This walk-through follows a designed minibinder against the sulfur carrier protein CysO from Aminivibrio sp.

Target sequence: MEPLPGIPGRGFFAALEKRPFFGYHVSMIKVLFFATIRDYTREKETVAEGSGTVGDLLLELSDRYGGEFRDEAFDGDTISDRVIVLVNGRHIAHTGGAETRLSEGDTVAVFPIIGGG

Starting binder, the first reference: PPPSAEEALEAVGAAFREALEKLSAAGSDSGIHRLGLLMVALKIQVDDLEEARESGEISEERYEKNVRKVAKMFIEEFAATVADQ

Co-folded model of the target and the binder:
């Protein structure tokens, strides 16, 4: 969603009305960071608001932690081959990759891959 | 001389068992959960390295080196998990 700069216009309000999950369906996701991922986040875990998919979550975390995390987690607009991402202990390669859907109370774990790249 | 990949993985197994014993003795459910996630990630990485070696994507020398690096990283993570509890 890209709101217009400055004063909210007619399109801004229409966009809000077309977001049925706005505020009511935010999922809280526990995120665990391992090994060198902690060097980029400076913490071993956090809680994030779910935005629907693993890809959306990783983008939100990239905004929170900055370019070092983003460069590790992404290769362009795809999840990089430098990380392993588990949702509730399952590798996302088996659940839809970046399109893996997240639910309230899910745990996401992020690990670096040695030799990846 | 550096350990072989097999020796490195045996060391990982020993470190895992030691960490599990310590976390269990401490009653650390959260630590045991993190340890389980680490083992899943370890298996994924080792399986990927095995496949890369078998397909010829990486040399035997690169395989041995990468397994040693993976083993070192996970041994350190097991220890960190124990220390956090």
């Amino acid at each position: 969603m890209e709101p217009l700069p400055g004063i909210p216009g007619r399109g801004f309000f229409a966009a809000l009305e077309k977001r049925p999950f706005f505020g009511y369906h935010v999922s809280m996701i526990k995120v665990l960071f391992f090994a060198t991922i902690r060097d980029y986040t400076r913490e071993k875990e956090t809680v994030a608001e779910g935005s629907g998919t693993v890809g959306d979550l990783l983008l939100e975390l990239s905004d929170r932690y900055g370019g070092e995390f983003r460069d590790e987690a992404f290769d362009g607009d795809t999840i990089s081959d430098r990380v392993i991402v588990l949702v509730n202990g399952r590798h996302i390669a088996h659940t839809g990759g970046a399109e893996t859907r997240l639910s309230e109370g899910d745990t996401v774990a992020v690990f670096p891959i040695i030799g990846g790249g | 001389p550096p350990p072989s990949a097999e020796e490195a993985l045996e060391a990982v197994g020993a470190a895992f068992r030691e960490a599990l014993e310590k976390l269990s003795a401490a009653g650390s459910d959260s630590g045991i959960h993190r340890l389980g996630l680490l083992m899943v990630a370890l298996k994924i990485q080792v399986d990927d390295l095995e496949e890369a070696r078998e397909s010829g994507e990486i040399s035997e020398e690169r395989y041995e080196k990468n397994v040693r690096k993976v083993a070192k990283m996970f041994i350190e993570e097991f220890a960190a998990t124990v220390a956090d509890q």

Every structure and every binding outcome here comes from computation, not from a measurement at the bench.

The first design carries two mutations on the binder's third helix, N66A and D84I. It is predicted to bind worse than the reference, so the starting sequence stays. In the reference, N66 makes only light contact with the target's I114 and G115, and alanine loses even that. D84 forms a salt bridge with the target's K44; isoleucine still lies against K44 but has no charge to offer it. Losing that charge pair probably hurts, though the two mutations can't be separated.

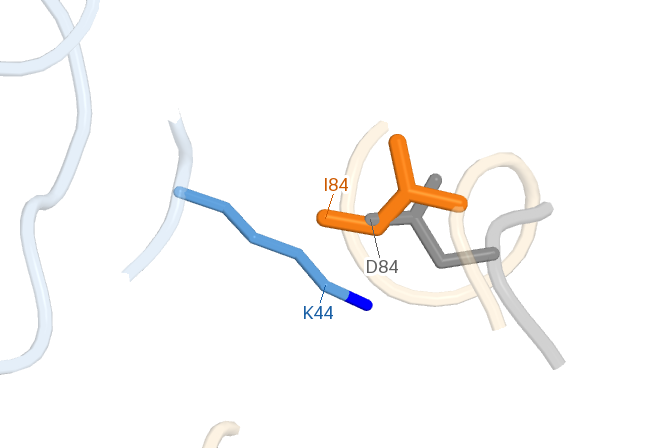
Close-up of D84I, with the old side chain in gray, the new one in orange and the target's K44 in blue. Throughout, dashed lines are the polar contacts of just the one model drawn; the description keeps to bonds found in a majority of the models.

Next come E6R on helix 1, L42A on helix 2 and N66L on helix 3, again on the starting sequence. This design is expected to be a stronger binder, and it becomes the new reference with all three mutations carried forward. The contacts say little about why. Positions 6 and 42 have no steady contact with the target before or after, and L66 touches the target's I114 and G115 as lightly as N66 did. A greasy side chain may suit the neighborhood of I114 better than a polar one, but that is a guess, and the gain belongs to the set.

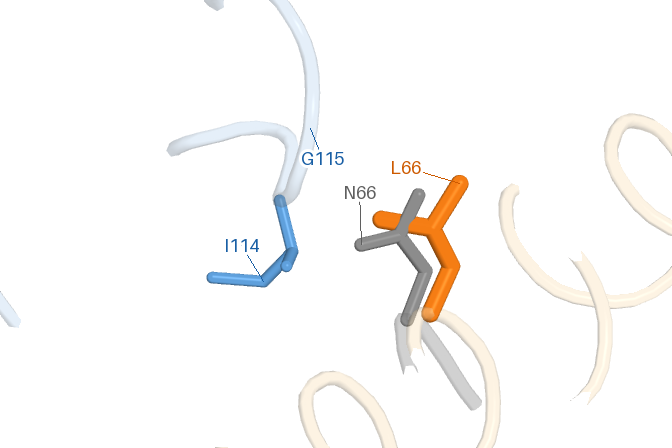
Close-up of N66L beside the target's I114 and G115.

L37I, L38R and M73Y then change three side chains that all touch the target. The combination is predicted to be severely damaging, and the reference stands. L37 and L38, on helix 2, both cover the target's F34, and L38 also reaches F111. M73, on helix 3, rests against A35, P112 and I114 of the target. The variant can't be placed reliably, so its new contacts are unknown. One likely problem is L38R, which brings a charge to a spot where leucine meets two aromatic rings.

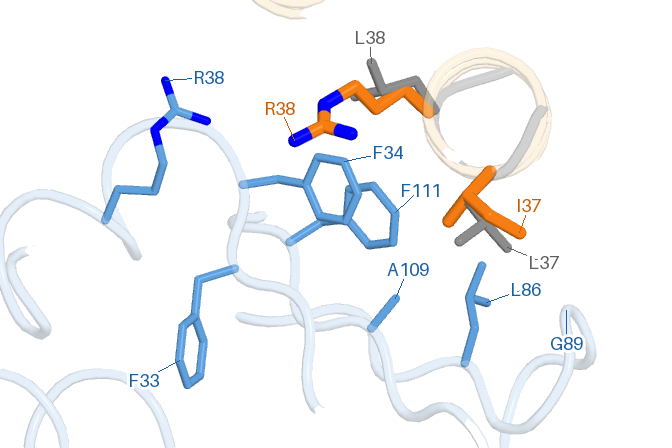
Close-up of L37I and L38R, the variant laid onto the earlier design's pose, with the target's F33, F34, R38, L86, G89, A109 and F111.

The next design combines Q45V on helix 2 with R62K and L66I on helix 3. It is expected to bind far worse, and none of it is kept. Q45 lies against the target's I84 and I113 while its side chain hydrogen-bonds to the backbone of P112 and I114. Valine can't make those hydrogen bonds, and it only grazes I84 and I113. K62 does gain a hydrogen bond to the backbone of the target's G117, and I66 keeps a light touch on I114. The lost hydrogen bonds at 45 are the plainest deficit, though three mutations share the result.

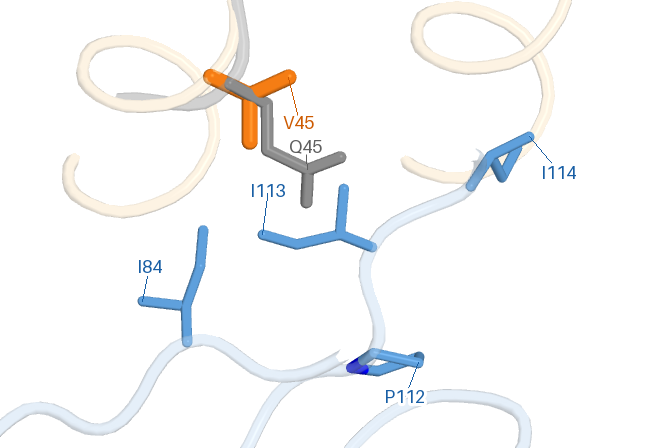
Close-up of Q45V with the target's I84, P112, I113 and I114.

R34K, Q45E and E77Y alter three polar side chains at once. Affinity is predicted to fall sharply, so the reference is unchanged. On helix 2, R34 forms a salt bridge with the target's E45, hydrogen-bonds to the backbone of F33 and covers F34, despite sitting near the like-charged R38. On helix 3, E77 pairs with that same R38 and hydrogen-bonds to the backbone of A35. The model gives no trustworthy placement for the variant. Still, tyrosine at 77 has no negative charge for R38, which is a reasonable suspect among the three.

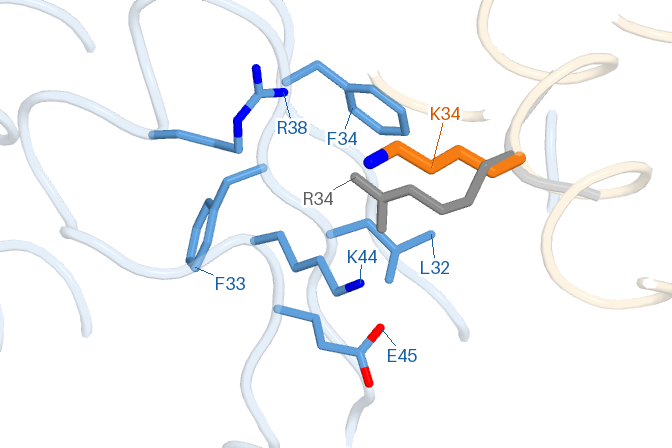
Close-up of R34K, the variant laid onto the earlier design's pose, with the target's L32, F33, F34, R38, K44 and E45.

R62G and E77R, both on helix 3, make up the following design. It is predicted to bind far worse and is set aside. R62 only brushes the target's G115, so little contact is at stake there. E77 matters more in the reference: it bonds to the backbone of A35, rests against that residue and forms a salt bridge with the target's R38. Arginine would set positive against positive, a likely source of trouble, although the variant's own pose is too uncertain to show it.

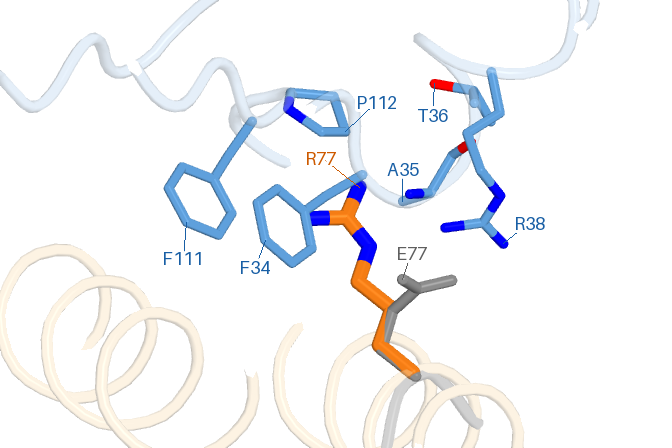
Close-up of E77R, the variant laid onto the earlier design's pose, with the target's F34, A35, T36, R38, F111 and P112.

With R34A, I44Y and M73R, the binder changes at three contact positions. The result is expected to be a much weaker binder, and the reference remains. A34 still touches the target's F34 but loses the salt bridge to E45 and the hydrogen bond to F33. Y44 leaves I84 for L86 and H94, keeping H91, while R73 holds only I114 of M73's three partners. The whole pose shifts: the binder's D84 now pairs with the target's R38 in place of E77, and H33 meets T107. Loss of the charge at 34 may contribute, but no single mutation can be blamed.

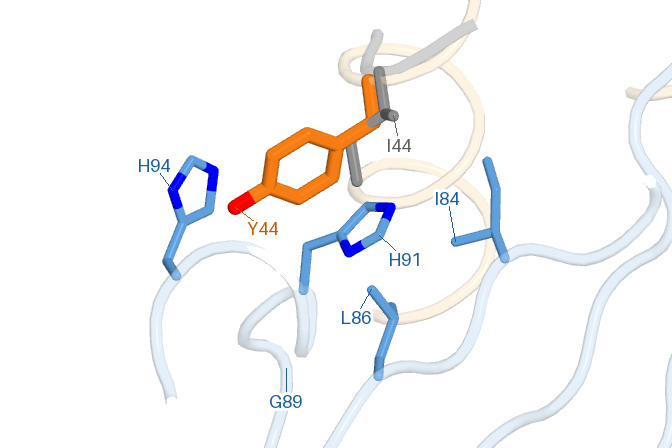
Close-up of I44Y with the target's I84, L86, G89, H91 and H94.

S28D in the loop after helix 1 is joined by K69Y and V70I on helix 3. Together they are predicted to be strongly damaging, and the reference holds. Here the contacts offer no explanation. Position 28 has no steady contact with the target in either version, and residues 69 and 70 lie against the target's I114 both before and after. The result is a caution that an unchanged contact list does not guarantee an unchanged prediction.

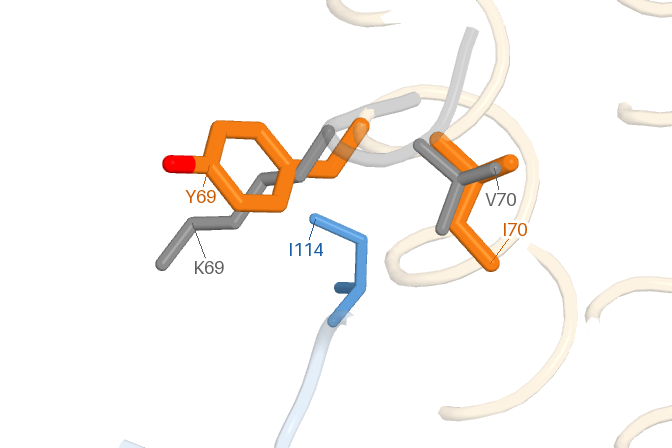
Close-up of K69Y and V70I beside the target's I114.

S24T on helix 1 and Q45N on helix 2 form the next pair. The design is predicted to bind about as well as the reference, so the change is tolerated but not adopted. T24, like S24, has no steady contact. N45 gives up the contact with the target's I84 and I113 yet keeps both hydrogen bonds, to the backbone of P112 and I114. R34 also loses its hydrogen bond to the backbone of F33, and is no longer close to the like-charged R38. Asparagine carries the same amide group as glutamine on a shorter chain, which probably explains why the exchange is mild.

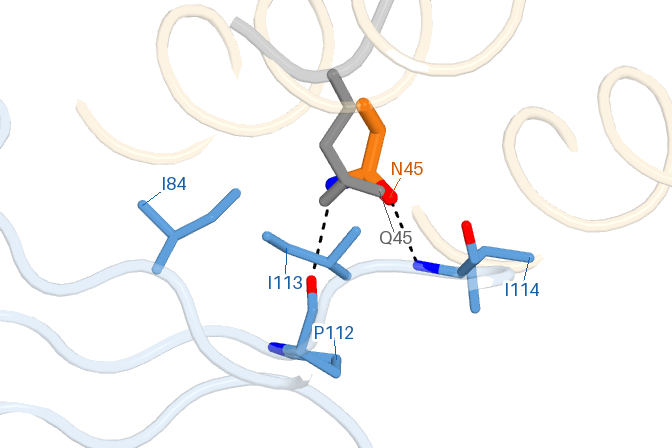
Close-up of Q45N with the target's I84, P112, I113 and I114.

H33Y and Q45Y place two tyrosines on helix 2. Binding is expected to be far weaker, and the reference stays as it was. Y33 makes firmer contact with the target's T107 than H33 did. Y45 covers I84, P112, I113 and I114 but keeps only the hydrogen bond to P112. Meanwhile the pose shifts: R34 moves against L32, L38 loses F111 and K69 loses I114. The bulk of the new rings may force that shift, and the extra contact does not make up for it in the prediction.

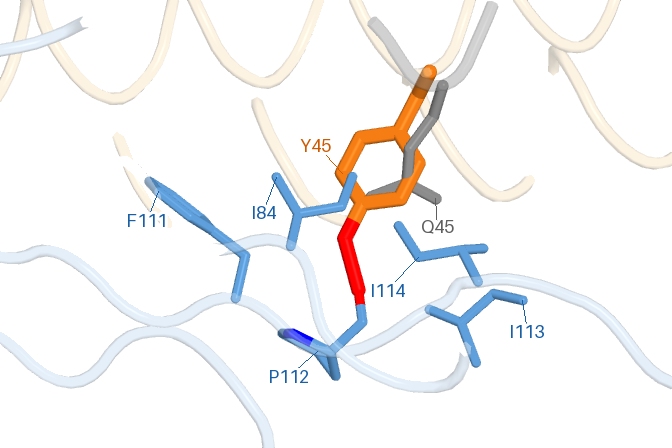
Close-up of Q45Y with the target's I84, F111, P112, I113 and I114.

Q45Y appears again, now paired with E77Y on helix 3. This design too is predicted to bind far worse, and neither mutation is carried forward. The reference glutamine bonds to the backbone of the target's P112 and I114, and E77 holds R38 through opposite charge. No dependable pose emerges for the variant, so the fate of those contacts is unknown. Tyrosine's lack of a negative charge at 77 is again a plausible part of the loss.

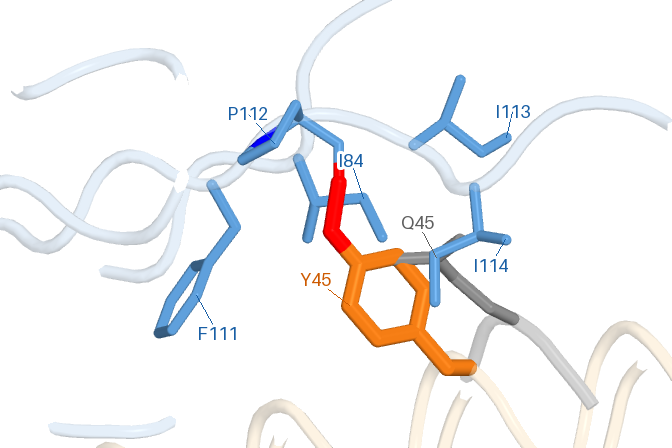
Close-up of Q45Y with the target's I84, F111, P112, I113 and I114.

The next design has R34D and A41F on helix 2 and A80E on helix 3. It is predicted to be heavily damaging, leaving the reference in place. D34 still touches the target's F34, but its negative charge can't pair with E45 as arginine's positive one did. F41 spreads from F111 alone to F34, I84, L86, A109 and V110 as well. The binder's M73 and F74 now meet F111, while M73 leaves A35. E80 stays as marginal near R38 as A80 was. The reversed charge at 34 is a likely cost, and the broad contact of F41 does not rescue the design.

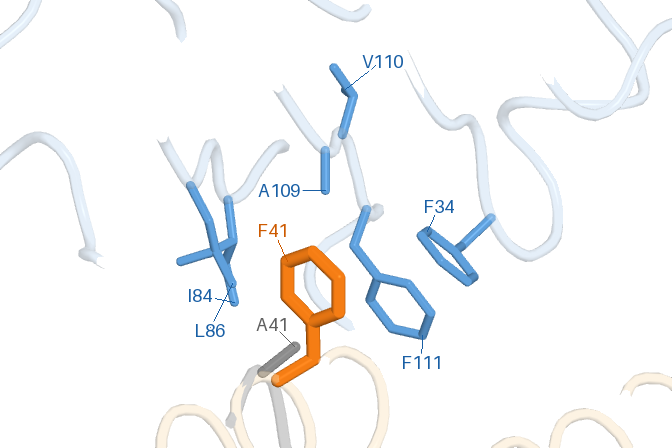
Close-up of A41F with the target's F34, I84, L86, A109, V110 and F111.

I44V, E77G and D84T each shorten a side chain. The design is expected to have far lower affinity, and the reference is kept. In the reference, I44 rests against the target's I84 and H91, E77 pairs with R38, and D84 pairs with K44. The variant's position is too uncertain to read new contacts from. Even so, glycine and threonine carry no charge, so neither salt bridge could form as before, which probably matters.

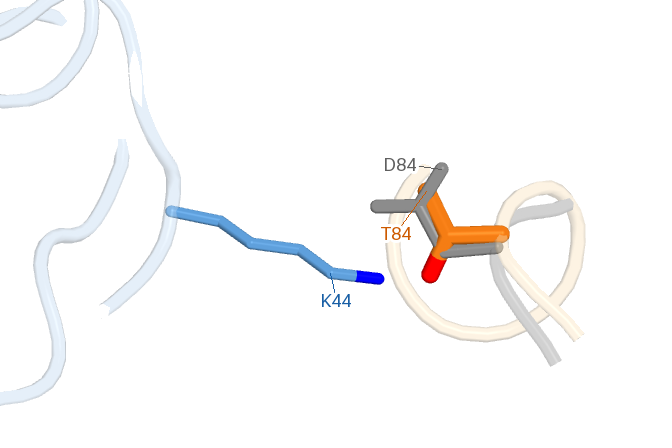
Close-up of D84T, the variant laid onto the earlier design's pose, with the target's K44.

V40A and I44L are modest changes between nonpolar side chains on helix 2. They are nevertheless predicted to bind far worse, and the reference survives. V40 sits firmly against the target's L86; the smaller alanine only grazes L86 and G89. L44 keeps both of I44's partners, I84 and H91. The thinner contact at 40 is the visible loss, although the altered shape at 44 could also play a part.

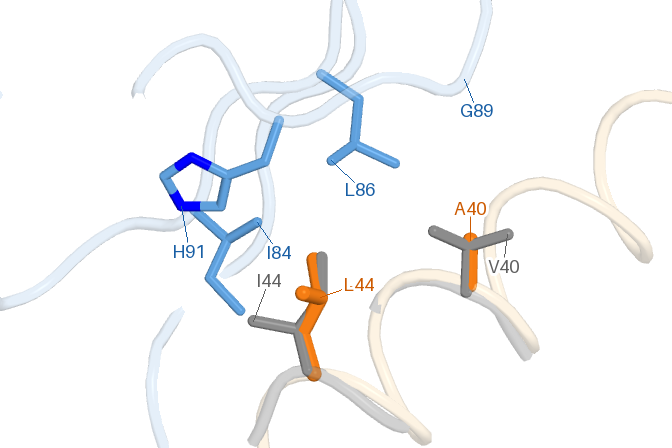
Close-up of V40A and I44L with the target's I84, L86, G89 and H91.

V40L, A41Y and Q45F enlarge or reshape three positions on helix 2. The outcome is predicted to be much weaker binding, so nothing is adopted. L40 loses its hold on the target's L86. Y41 covers F34, L86, A109 and F111, and F45 rests against I84, F111 and I114 without the hydrogen bonds of Q45. The pose shifts, taking L38 off F111 and moving I44 from I84 and H91 to G89, while R34 reaches K44 and M73 reaches F111. Added bulk probably disturbs the fit, though which residue is responsible stays open.

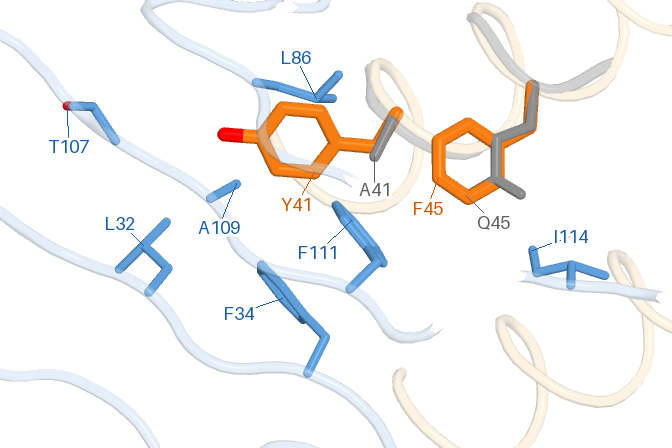
Close-up of A41Y and Q45F, the old binder laid onto the new pose, with the target's L32, F34, L86, T107, A109, F111 and I114.

Q45N returns, this time with D48R one helical turn further along helix 2. The pair is predicted to be advantageous, and both mutations enter the new reference. N45 again keeps its hydrogen bonds to the backbone of the target's P112 and I114 while leaving I84 and I113. D48 had no steady contact; R48 lies against I113 and hydrogen-bonds to the backbone of I114. R34 loses its bond to F33 and its closeness to R38, as it did with S24T and Q45N. Since that earlier pairing was about neutral, the gain probably comes mostly from the longer side chain at 48.

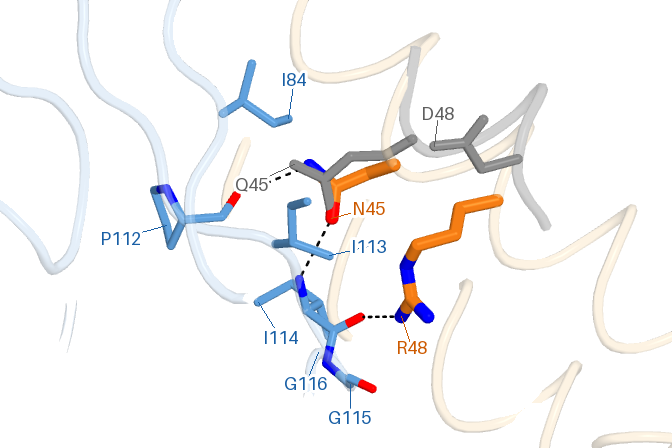
Close-up of Q45N and D48R with the target's I84, P112, I113, I114, G115 and G116.

On this new reference, A41F on helix 2 is tried with D84S on helix 3. The design is expected to bind far worse, and the reference does not change. F41 again spreads over the target's F34, I84, L86, A109, V110 and F111. S84 replaces the salt bridge to K44 with a hydrogen bond. R34 regains its bond to F33 and adds one to the backbone of K44, but N45 loses its bond to P112 and M73 lets go of that same residue. The bulky ring may crowd its surroundings, and the lost charge at 84 may add to the cost.

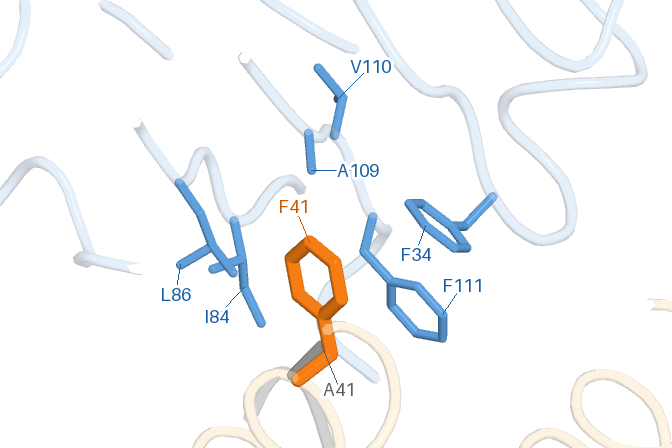
Close-up of A41F with the target's F34, I84, L86, A109, V110 and F111.

L38T and E77R combine a helix 2 change with one on helix 3. Affinity is predicted to drop steeply, and the reference stays. L38 covers the target's F34 and F111, a greasy contact that the smaller, more polar threonine is poorly suited to replace. R77 would face the target's R38 with a like charge instead of E77's opposite one. Both are plausible faults, but the model can't settle on a pose, and the two were not tested apart.

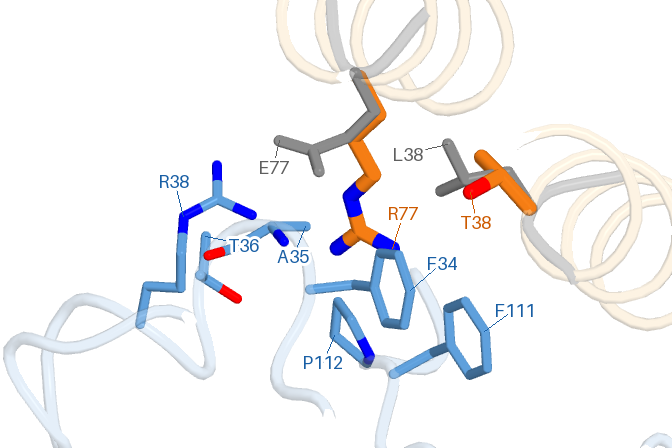
Close-up of L38T and E77R, the variant laid onto the earlier design's pose, with the target's F34, A35, T36, R38, F111 and P112.

L20H, A52K and E76A fall on helices 1, 2 and 3 respectively. They are predicted to be tolerated, with binding about the same, and the reference is retained without them. None of the three positions has a steady contact with the target before or after, which fits the flat result.

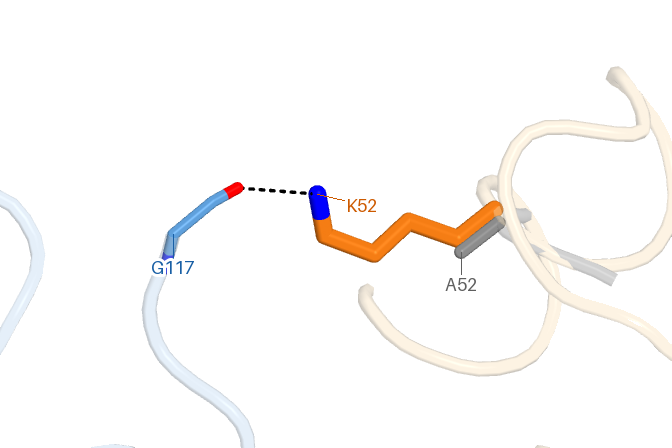
Close-up of A52K near the target's G117.

The best design overall is therefore the one that added Q45N and D48R to E6R, L42A and N66L. It is predicted to bind better than the starting sequence.

Best binder: PPPSAREALEAVGAAFREALEKLSAAGSDSGIHRLGLLMVAAKINVDRLEEARESGEISEERYEKLVRKVAKMFIEEFAATVADQ

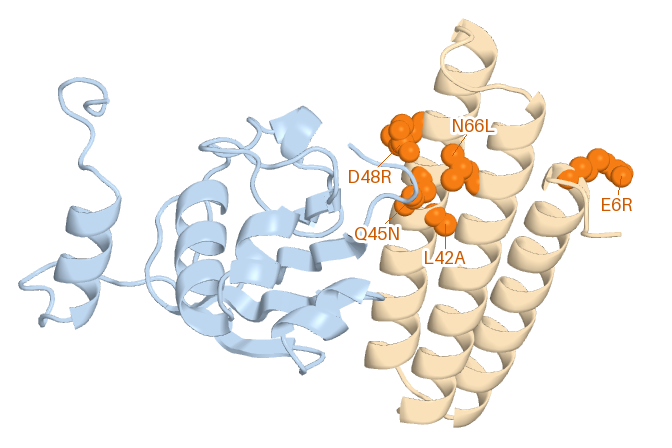
The whole complex, with the target in pale blue, the binder in pale orange and the side chains that differ from the start as orange spheres.

What this target wants, as far as the predictions show, is a greasy center framed by well-placed charges. On helix 2, they favor leucine at 38 against the target's F34 and F111, valine at 40 against L86, and isoleucine at 44 against I84 and H91. They favor a small alanine at 41: every design with phenylalanine or tyrosine there fared far worse, however many contacts the ring gained. On helix 3, methionine at 73 suits A35, P112 and I114, and K69 and V70 are best left alone beside I114.

The charges should oppose the target's own: arginine at 34 for E45, glutamate at 77 for R38, aspartate at 84 for K44. Every replacement tried at these three sites came in a design predicted to bind worse, usually far worse. At 45, an amide that bonds to the backbone of P112 and I114 is favored, and glutamine and asparagine both serve; valine, glutamate, tyrosine and phenylalanine all appeared in much weaker designs. Arginine at 48 looks like a useful addition beside I113 and I114.

The things to avoid are bulk at 41, lost or reversed charge at 34, 77 and 84, and polar or charged side chains at 38. Most mutations were tested in company, so these are well-supported leanings rather than proof for any single residue.